Target, Terrelysin from Aspergillaceae: MDSATMDKYNSQWVQFHIRDHLDKGEISVRHTVIEGPPNSGDFHDPDSNRTMTEDDVDELRIPSYGVGEICARGRRGSEGRLDLFHGEDKICELHWDNRQGNWVNLVEVLDENNKYRVEHGGWSPEAGPLGHVYVDVMAHQSEQQKK

Starting minibinder, 75 residues: DEARLRNRFYQNFLRYAFARGREAGLSDQESFDYAERLQEAATERVRRAGLDFLELYERFADNPEAFYRLYLRLR

Backbone model:
Amino acid sequence: MDSATMDKYNSQWVQFHIRDHLDKGEISVRHTVIEGPPNSGDFHDPDSNRTMTEDDVDELRIPSYGVGEICARGRRGSEGRLDLFHGEDKICELHWDNRQGNWVNLVEVLDENNKYRVEHGGWSPEAGPLGHVYVDVMAHQSEQQKK
Amino acid sequence: DEARLRNRFYQNFLRYAFARGREAGLSDQESFDYAERLQEAATERVRRAGLDFLELYERFADNPEAFYRLYLRLR
């Protein structure tokens, strides 16, 4: 992430780190949306700070033991959602709300699939940017119980 | 092309670093933490050195160990 861009103004931002613990296939992103009217936020490339469209985010593919990064921001923050897939299996919907003026920031995992376990943490639930949010995707139980 | 090559470079380096973490006895979570910190540090050193990222992607996308050795020499 370009620190100079983040330092100019107190923008509300989130950087998701999708960590693929699955030992086969890849995680893909689908149905990415920034909620609200035009100019309600956008996505950007964490390295170049280039603006990315929802379709650009939907092209993300995260290999086994790889990490995908999804960065969103806006002058007044952002609210959005996206789906994570493993092959044709929907893993979950990821939803965030980091709009300016909210009293509580929100990250939530919805539509969970019992083939997978999705854990997240490491965000600021109160005022300010959501910051870095680490999302770990694992196989449910059978992988956790193997010895 | 460049975007695909860059992604291949970064993902191969991340997976290499993850494996190094696991070989050192780190948990999966610790290995991901190590890999992301190493990638960030390596990217910063490349930027400070003024090196051409496209040339690095071309040279090292399939040879993350060689890039790791370069990283150790950069300051």

The site lies mostly on the target's strands. Pro63, Tyr65 and Val67 offer a largely nonpolar surface, with His17, Arg19 and His21 alongside, while Asp45, Asp47 and Glu69 form an acidic patch around Pro46. The binder faces the site mainly with helices 1 and 2. Every structure and binding outcome here comes from computational prediction, not measurement.

Each design is compared with the parent sequence, the best one up to that point. Mutations are always in the binder, and the contact partners named for a binder residue are always in the target.

The first design makes Thr43→Arg in helix 2, where threonine has no steady contact with the target. Predicted affinity is higher, and this becomes the parent sequence. Arg43 lies against target Pro46 and forms salt bridges with Asp47 and Glu69, so its length and positive charge probably suit the acidic patch. Elsewhere, binder Glu2, Arg47 and Phe53 gain contacts with target Arg50, the Pro46 backbone and Asp47, respectively.

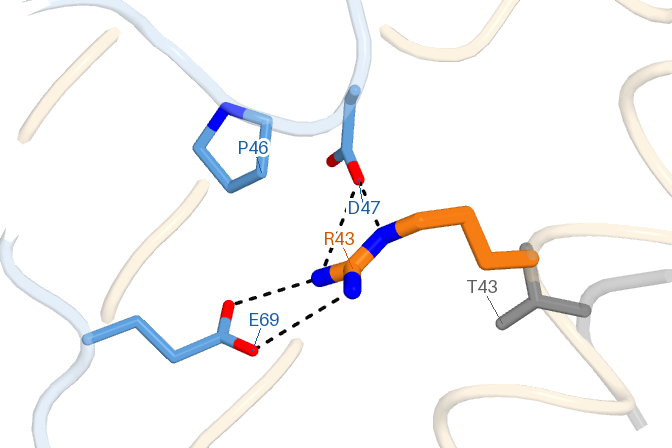
Thr43→Arg beside target Pro46, Asp47 and Glu69, with the old side chain gray, the new one orange and target residues blue. Throughout, dashed lines are the polar contacts of just the one model drawn; the discussion ignores those that don't recur across predictions.

The next design combines Arg6→Ile and Gln11→Phe in helix 1 with Glu36→Ser and Arg43→Asp in helix 2. Arg6 pairs with target Asp45, Gln11 hydrogen-bonds to the Val67 backbone, Glu36 pairs with Arg19, and Arg43 with Asp47 and Glu69. Predicted affinity is much lower. No reliable complex emerges, plausibly because so many polar pairings disappear together.

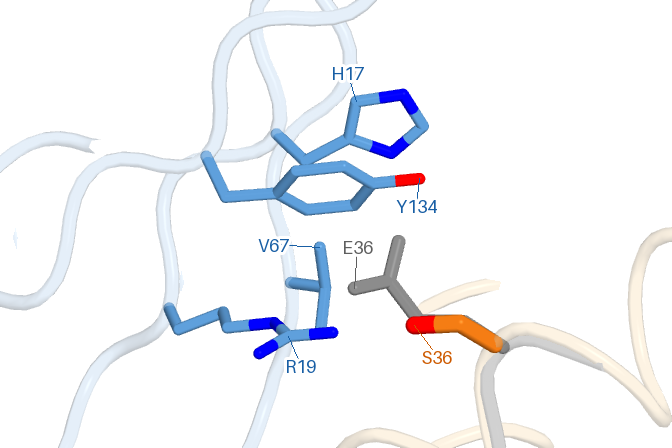
Glu36→Ser, overlaid on the parent's pose, with target His17, Arg19 and Val67.

Phe32→Gln replaces a helix 2 ring that rests against target Arg19, His21, Tyr65 and Val67. The design has much lower predicted affinity and cannot be placed with confidence. A flexible, polar amide is probably a poor substitute for the broad nonpolar face spanning these residues.

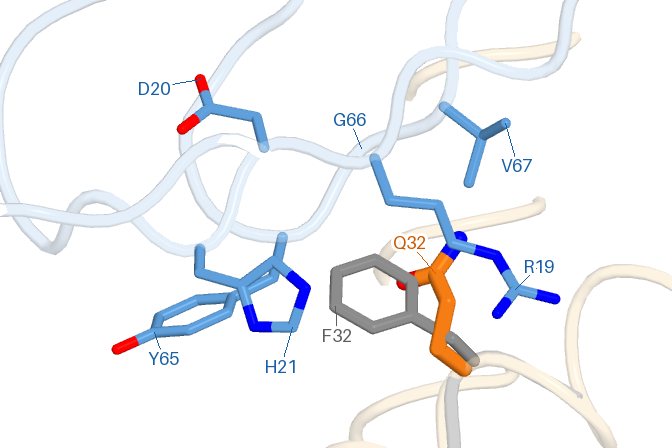
Phe32→Gln, overlaid on the parent's pose, with target Arg19, His21, Tyr65 and Val67.

Tyr10→Lys, Gln11→Ile, Glu36→Asn and Tyr57→Asn come together. The tyrosines, in helices 1 and 3, hydrogen-bond to target Asp47, while Gln11 meets Pro63 and Val67, and Glu36 meets His17, Arg19 and Val67. Predicted affinity is much lower, and the binding mode is unresolved. Lost hydrogen bonds may contribute, but no single mutation can be blamed.

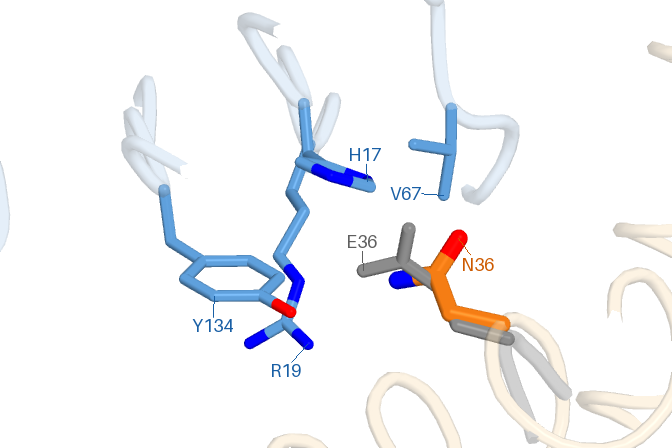
Glu36→Asn, overlaid on the parent's pose, with target His17, Arg19 and Val67.

Another design carries Tyr10→Arg, Glu36→Lys, Val46→Phe and Arg47→Asn. Tyr10 contacts target Asp47 and Glu36 pairs with Arg19. In helix 2, binder Arg47 bonds to the target's Pro46 backbone, while binder Val46 has no steady partner. The result is much lower predicted affinity, without a dependable pose. Lys36 would put a positive charge beside target Arg19, one possible cause among several.

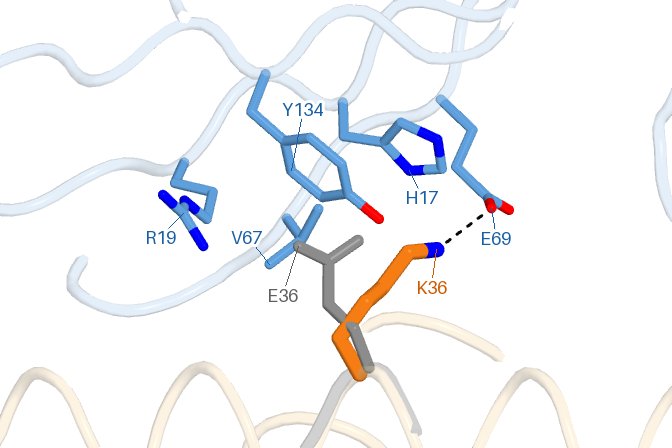
Glu36→Lys with target His17, Arg19, Val67 and Glu69.

Arg15→Asn alters a helix 1 residue that lies along target Pro63 and hydrogen-bonds to the Ser64 backbone. Predicted affinity is much lower. Asparagine only grazes Ser64, Tyr65 and Gly66, and appears too short to supply either the packing or the backbone bond.

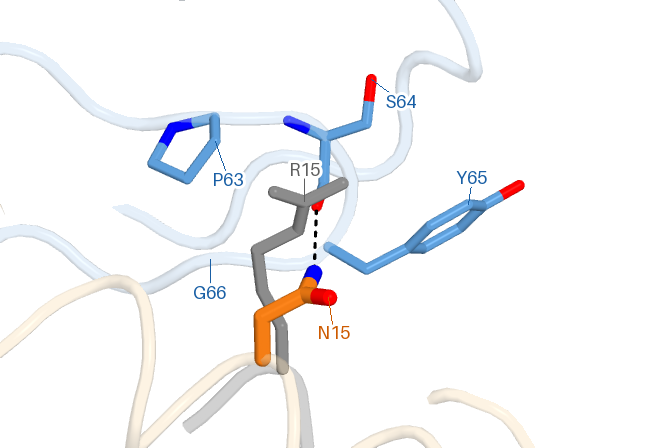
Arg15→Asn with target Pro63, Ser64, Tyr65 and Gly66.

In Arg6→Ala, the original side chain touches target Met52 and forms a salt bridge with Asp45. Predicted affinity comes out lower. Alanine makes no lasting contact, suggesting that the reach and charge of arginine are useful at this end of helix 1.

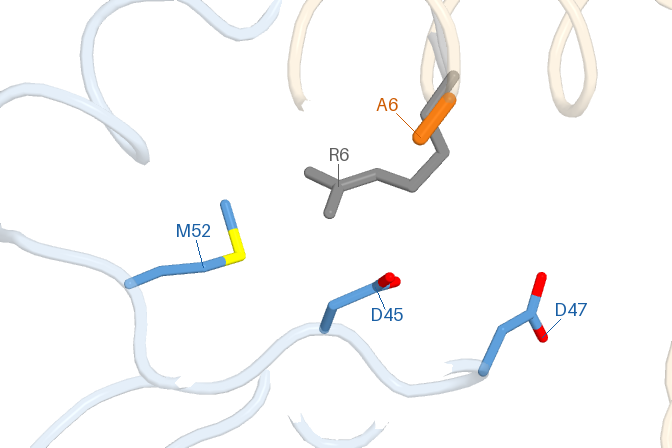
Arg6→Ala with target Asp45, Asp47 and Met52.

Arg4→Ser, Arg6→Met and Leu14→Met in helix 1 are joined by Phe32→Trp. Arg4 brushes target Glu59, Arg6 pairs with Asp45, and both Leu14 and Phe32 sit against Val67. Predicted affinity is much lower, with no convincing placement. The larger tryptophan may crowd its neighbours and methionine cannot keep the salt bridge, though these effects are not separated.

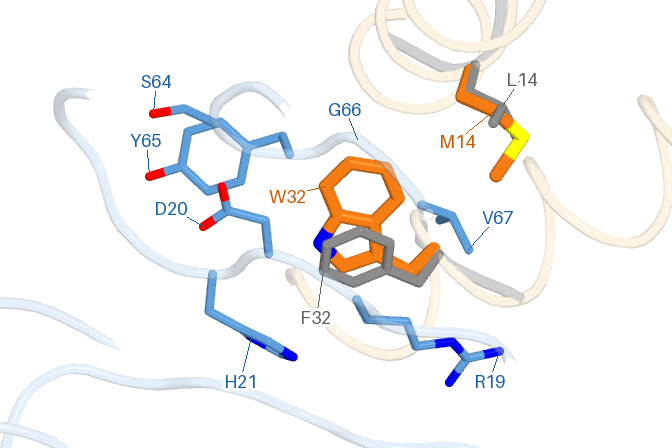
Phe32→Trp and Leu14→Met, overlaid on the parent's pose, with target Arg19, His21, Tyr65 and Val67.

The next set is Glu2→Gln, Arg6→Glu, Phe32→Tyr and Phe53→Ala. Glu2 and Arg6 pair with target Arg50 and Asp45, Phe32 covers Tyr65 and Val67, and Phe53 in helix 3 leans on Asp47. This gives much lower predicted affinity and an uncertain pose. Repulsion between binder Glu6 and target Asp45 could contribute, as could burying the new tyrosine hydroxyl.

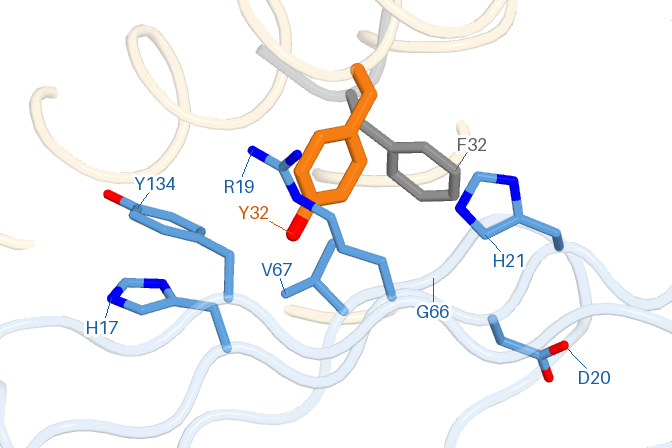
Phe32→Tyr, overlaid on the parent's pose, with target Arg19, Asp20, His21 and Val67.

Arg4→Asn, Asn7→Glu, Gln29→Asp and Phe53→Arg span all three helices. Asn7 hydrogen-bonds to the target's Arg61 backbone and Phe53 contacts Asp47. Arg4 lightly touches Glu59, as Gln29 does Arg19, His21 and Asp136. Predicted affinity is much lower, and no clear arrangement is found. The added carboxylates may be unwelcome on an already acidic target.

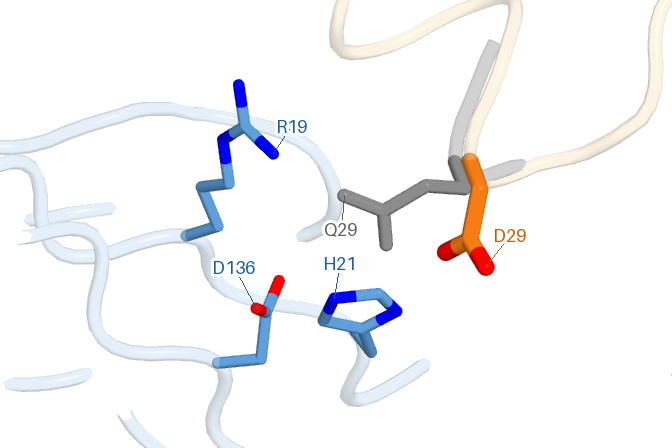
Gln29→Asp, overlaid on the parent's pose, with target Arg19, His21 and Asp136.

Phe18→His changes the helix 1 ring that rests on target Tyr65. Predicted affinity is lower. Histidine keeps that contact, and binder Asp28 gains a hydrogen bond to target His21, so the contacts alone do not explain the result. A smaller, more polar ring may pack less favorably.

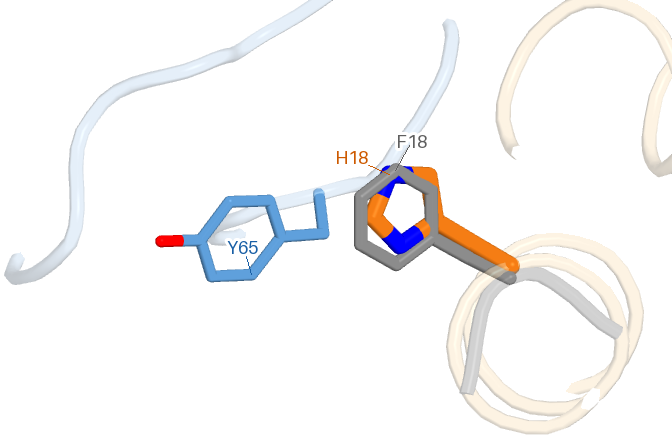
Phe18→His with target Tyr65.

Leu38→His affects a helix 2 position with no steady target contact. Predicted affinity is higher, and His38 joins Arg43 in the parent sequence. Histidine has no regular partner on the target either, leaving the gain unexplained by the interface.

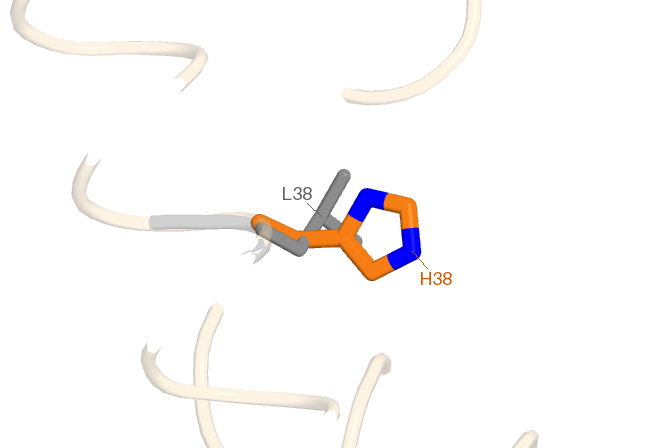
Leu38→His, with no target residue close enough to be drawn.

Phe32→Leu returns to the ring lying against target Arg19, His21, Tyr65 and Val67. This design has lower predicted affinity. Leucine retains Arg19 and Tyr65 but loses His21 and Val67. Helix 1 contacts also shift: binder Asn7, Gln11 and Arg15 lose their bonds to the target backbone, while Gln11 picks up Arg61 and Arg6 picks up Pro46. Leucine seems to replace part of the ring's nonpolar surface, which would explain why it costs less than glutamine.

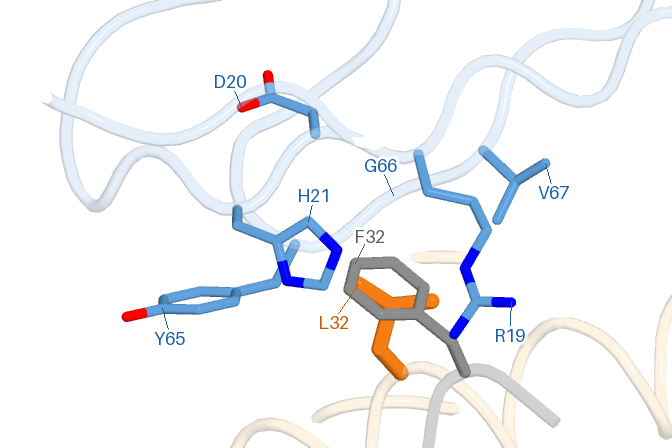
Phe32→Leu with target Arg19, His21, Tyr65 and Val67.

Arg43→Asp, now on its own, replaces the residue that touches target Pro46 and bridges Asp47 and Glu69. Predicted affinity is much lower, with no trustworthy pose. Aspartate is probably repelled by the acidic patch, and this mutation could have been enough to undermine the earlier combination containing it.

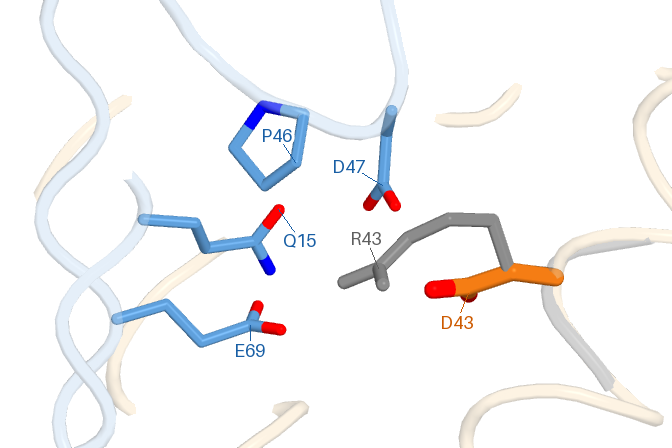
Arg43→Asp, overlaid on the parent's pose, with target Pro46, Asp47 and Glu69.

Gln39→Phe changes a helix 2 residue that only skims target Glu69. Predicted affinity is lower. Phenylalanine finds no steady partner, and target Asp47 loses its packing with binder Tyr10 and its backbone bond with binder Arg47. The bulky ring may disturb the fit at the acidic patch while adding nothing itself.

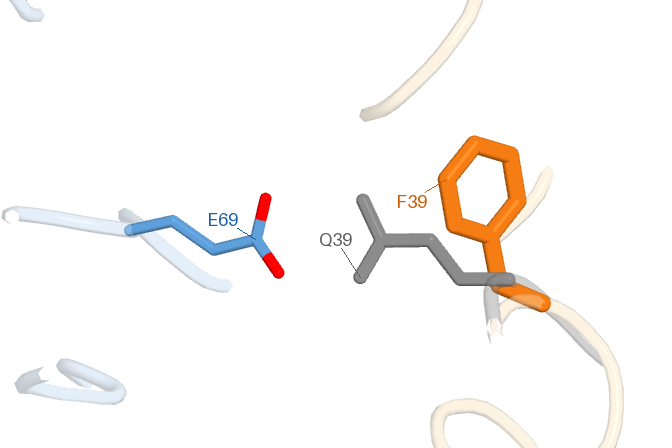
Gln39→Phe with target Glu69.

Asp1→Glu, Tyr10→Arg, Asp28→Glu and Leu54→Ala are made together. The N-terminal Asp1 sits near the like charge of target Glu59, Tyr10 bonds to Asp47, Asp28 in helix 2 just reaches His21, and Leu54 in helix 3 has no steady contact. Predicted affinity is much higher, and all four enter the parent sequence. Arg10 forms salt bridges with target Asp45 and Asp47, Glu28 rests against His21 and hydrogen-bonds to it, and neither Glu1 nor Ala54 holds a target contact. Better charge matching and the longer reach of Glu28 are likely contributors, although no mutation is isolated. Tyr10→Arg also appeared in the unfavorable design containing Glu36→Lys, a reminder that a combination's outcome need not describe each member.

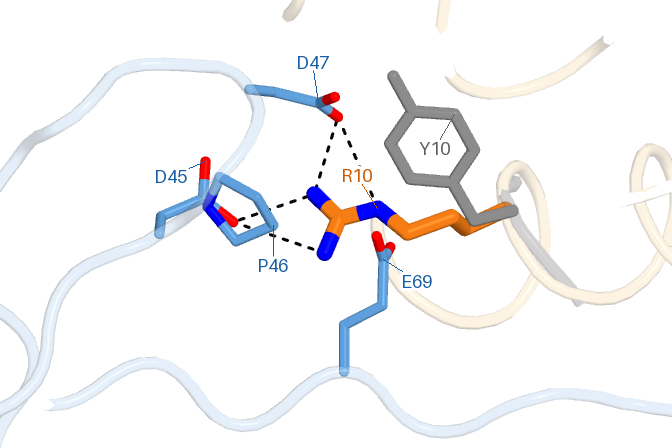
Tyr10→Arg with target Asp45, Pro46, Asp47 and Glu69.

Arg15→Lys exchanges one basic residue for another at the contact with target Pro63 and the Ser64 backbone. Predicted affinity is lower. Lysine makes only glancing contact with Ser64 and Tyr65. Binder Gln29 also loses its bond to target Asp136, while binder Glu28 gains packing on Tyr65. Together with the asparagine result, this suggests that arginine's length and hydrogen-bonding guanidinium group matter beyond charge alone.

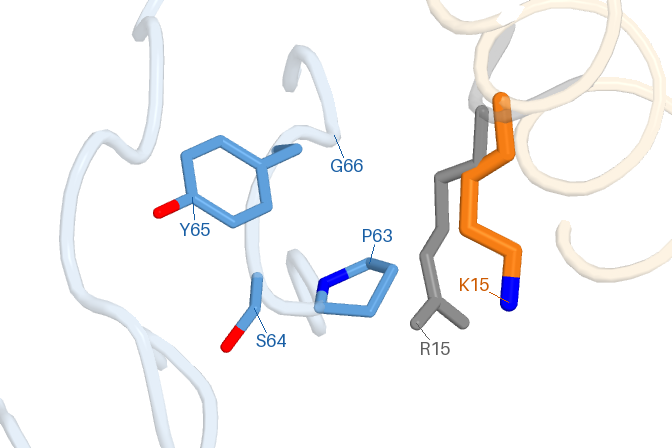
Arg15→Lys with target Pro63, Ser64, Tyr65 and Gly66.

Phe32→Val, Glu36→Lys, Glu40→Lys and Tyr57→Phe form another design. Phe32 and Glu36 both contact target Arg19 and Val67, Glu40 in helix 2 lies near the like-charged Glu69, and Tyr57 bonds to Asp47. Predicted affinity is much lower, and the complex is poorly defined. Any relief of repulsion near Glu69 is presumably outweighed by reduced packing, a positive charge facing Arg19 or the missing hydroxyl.

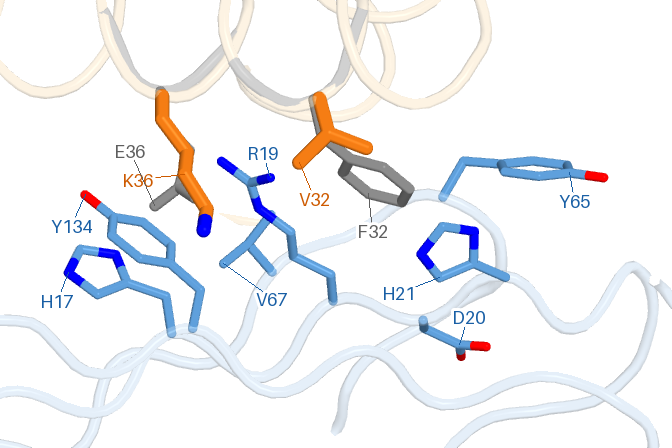
Glu36→Lys and Phe32→Val, overlaid on the parent's pose, with target His17, Arg19, Tyr65 and Val67.

Arg6→Thr, Phe18→Leu, Phe32→Asp and Arg43→Ser change two arginines that pair with the target's acidic patch and two rings that meet its Tyr65. The combination has much lower predicted affinity and no reliable placement. Losing salt bridges and aromatic packing together is the likely cause, consistent with the single mutations at these positions.

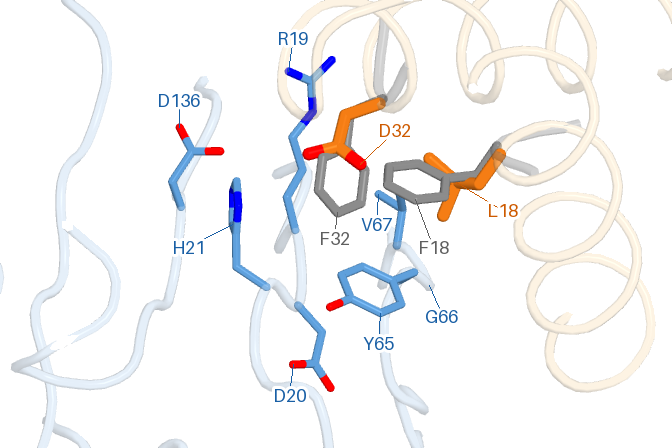
Phe32→Asp and Phe18→Leu, overlaid on the parent's pose, with target Arg19, His21, Tyr65 and Val67.

The best design overall carries Asp1→Glu, Tyr10→Arg, Asp28→Glu, Leu38→His, Thr43→Arg and Leu54→Ala. Its interface is confidently modelled, and its predicted affinity is much higher than that of the starting binder.

Its sequence: EEARLRNRFRQNFLRYAFARGREAGLSEQESFDYAERHQEAARERVRRAGLDFAELYERFADNPEAFYRLYLRLR

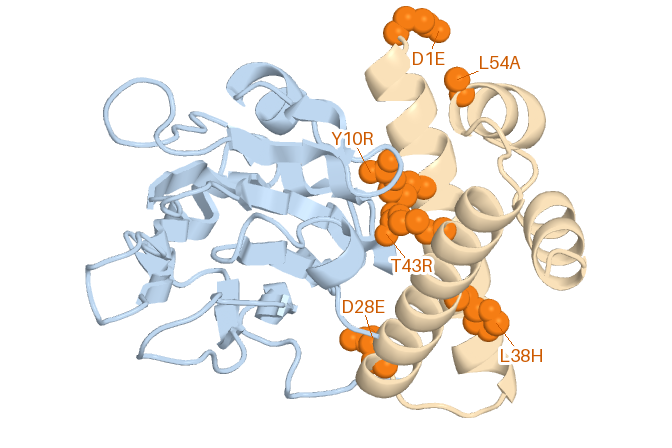
The whole final complex, with the target pale blue, the binder pale orange and side chains that differ from the start as orange spheres.

Against this target, the predictions favor long, positively charged side chains facing Asp45, Asp47 and Glu69. Single mutations support binder Arg43 and Arg6, while Arg10 is supported only as part of a group. Around target Tyr65 and Val67, they favor phenylalanine at binder positions 18 and 32, with Arg15 reaching across target Pro63 to the Ser64 backbone. The best model also pairs binder Glu36 with target His17 and Arg19, Glu28 with His21, Gln11 with the Val67 backbone and Tyr57 with Asp47, although none of these is tested alone.

The predictions disfavor an acid at binder position 43, smaller or more polar replacements for the two phenylalanines, shorter side chains at 6 and 15, and a bulky ring at 39. Overall, they favor a binder that keeps its aromatic packing and backbone hydrogen bonds while meeting the acidic patch with arginines.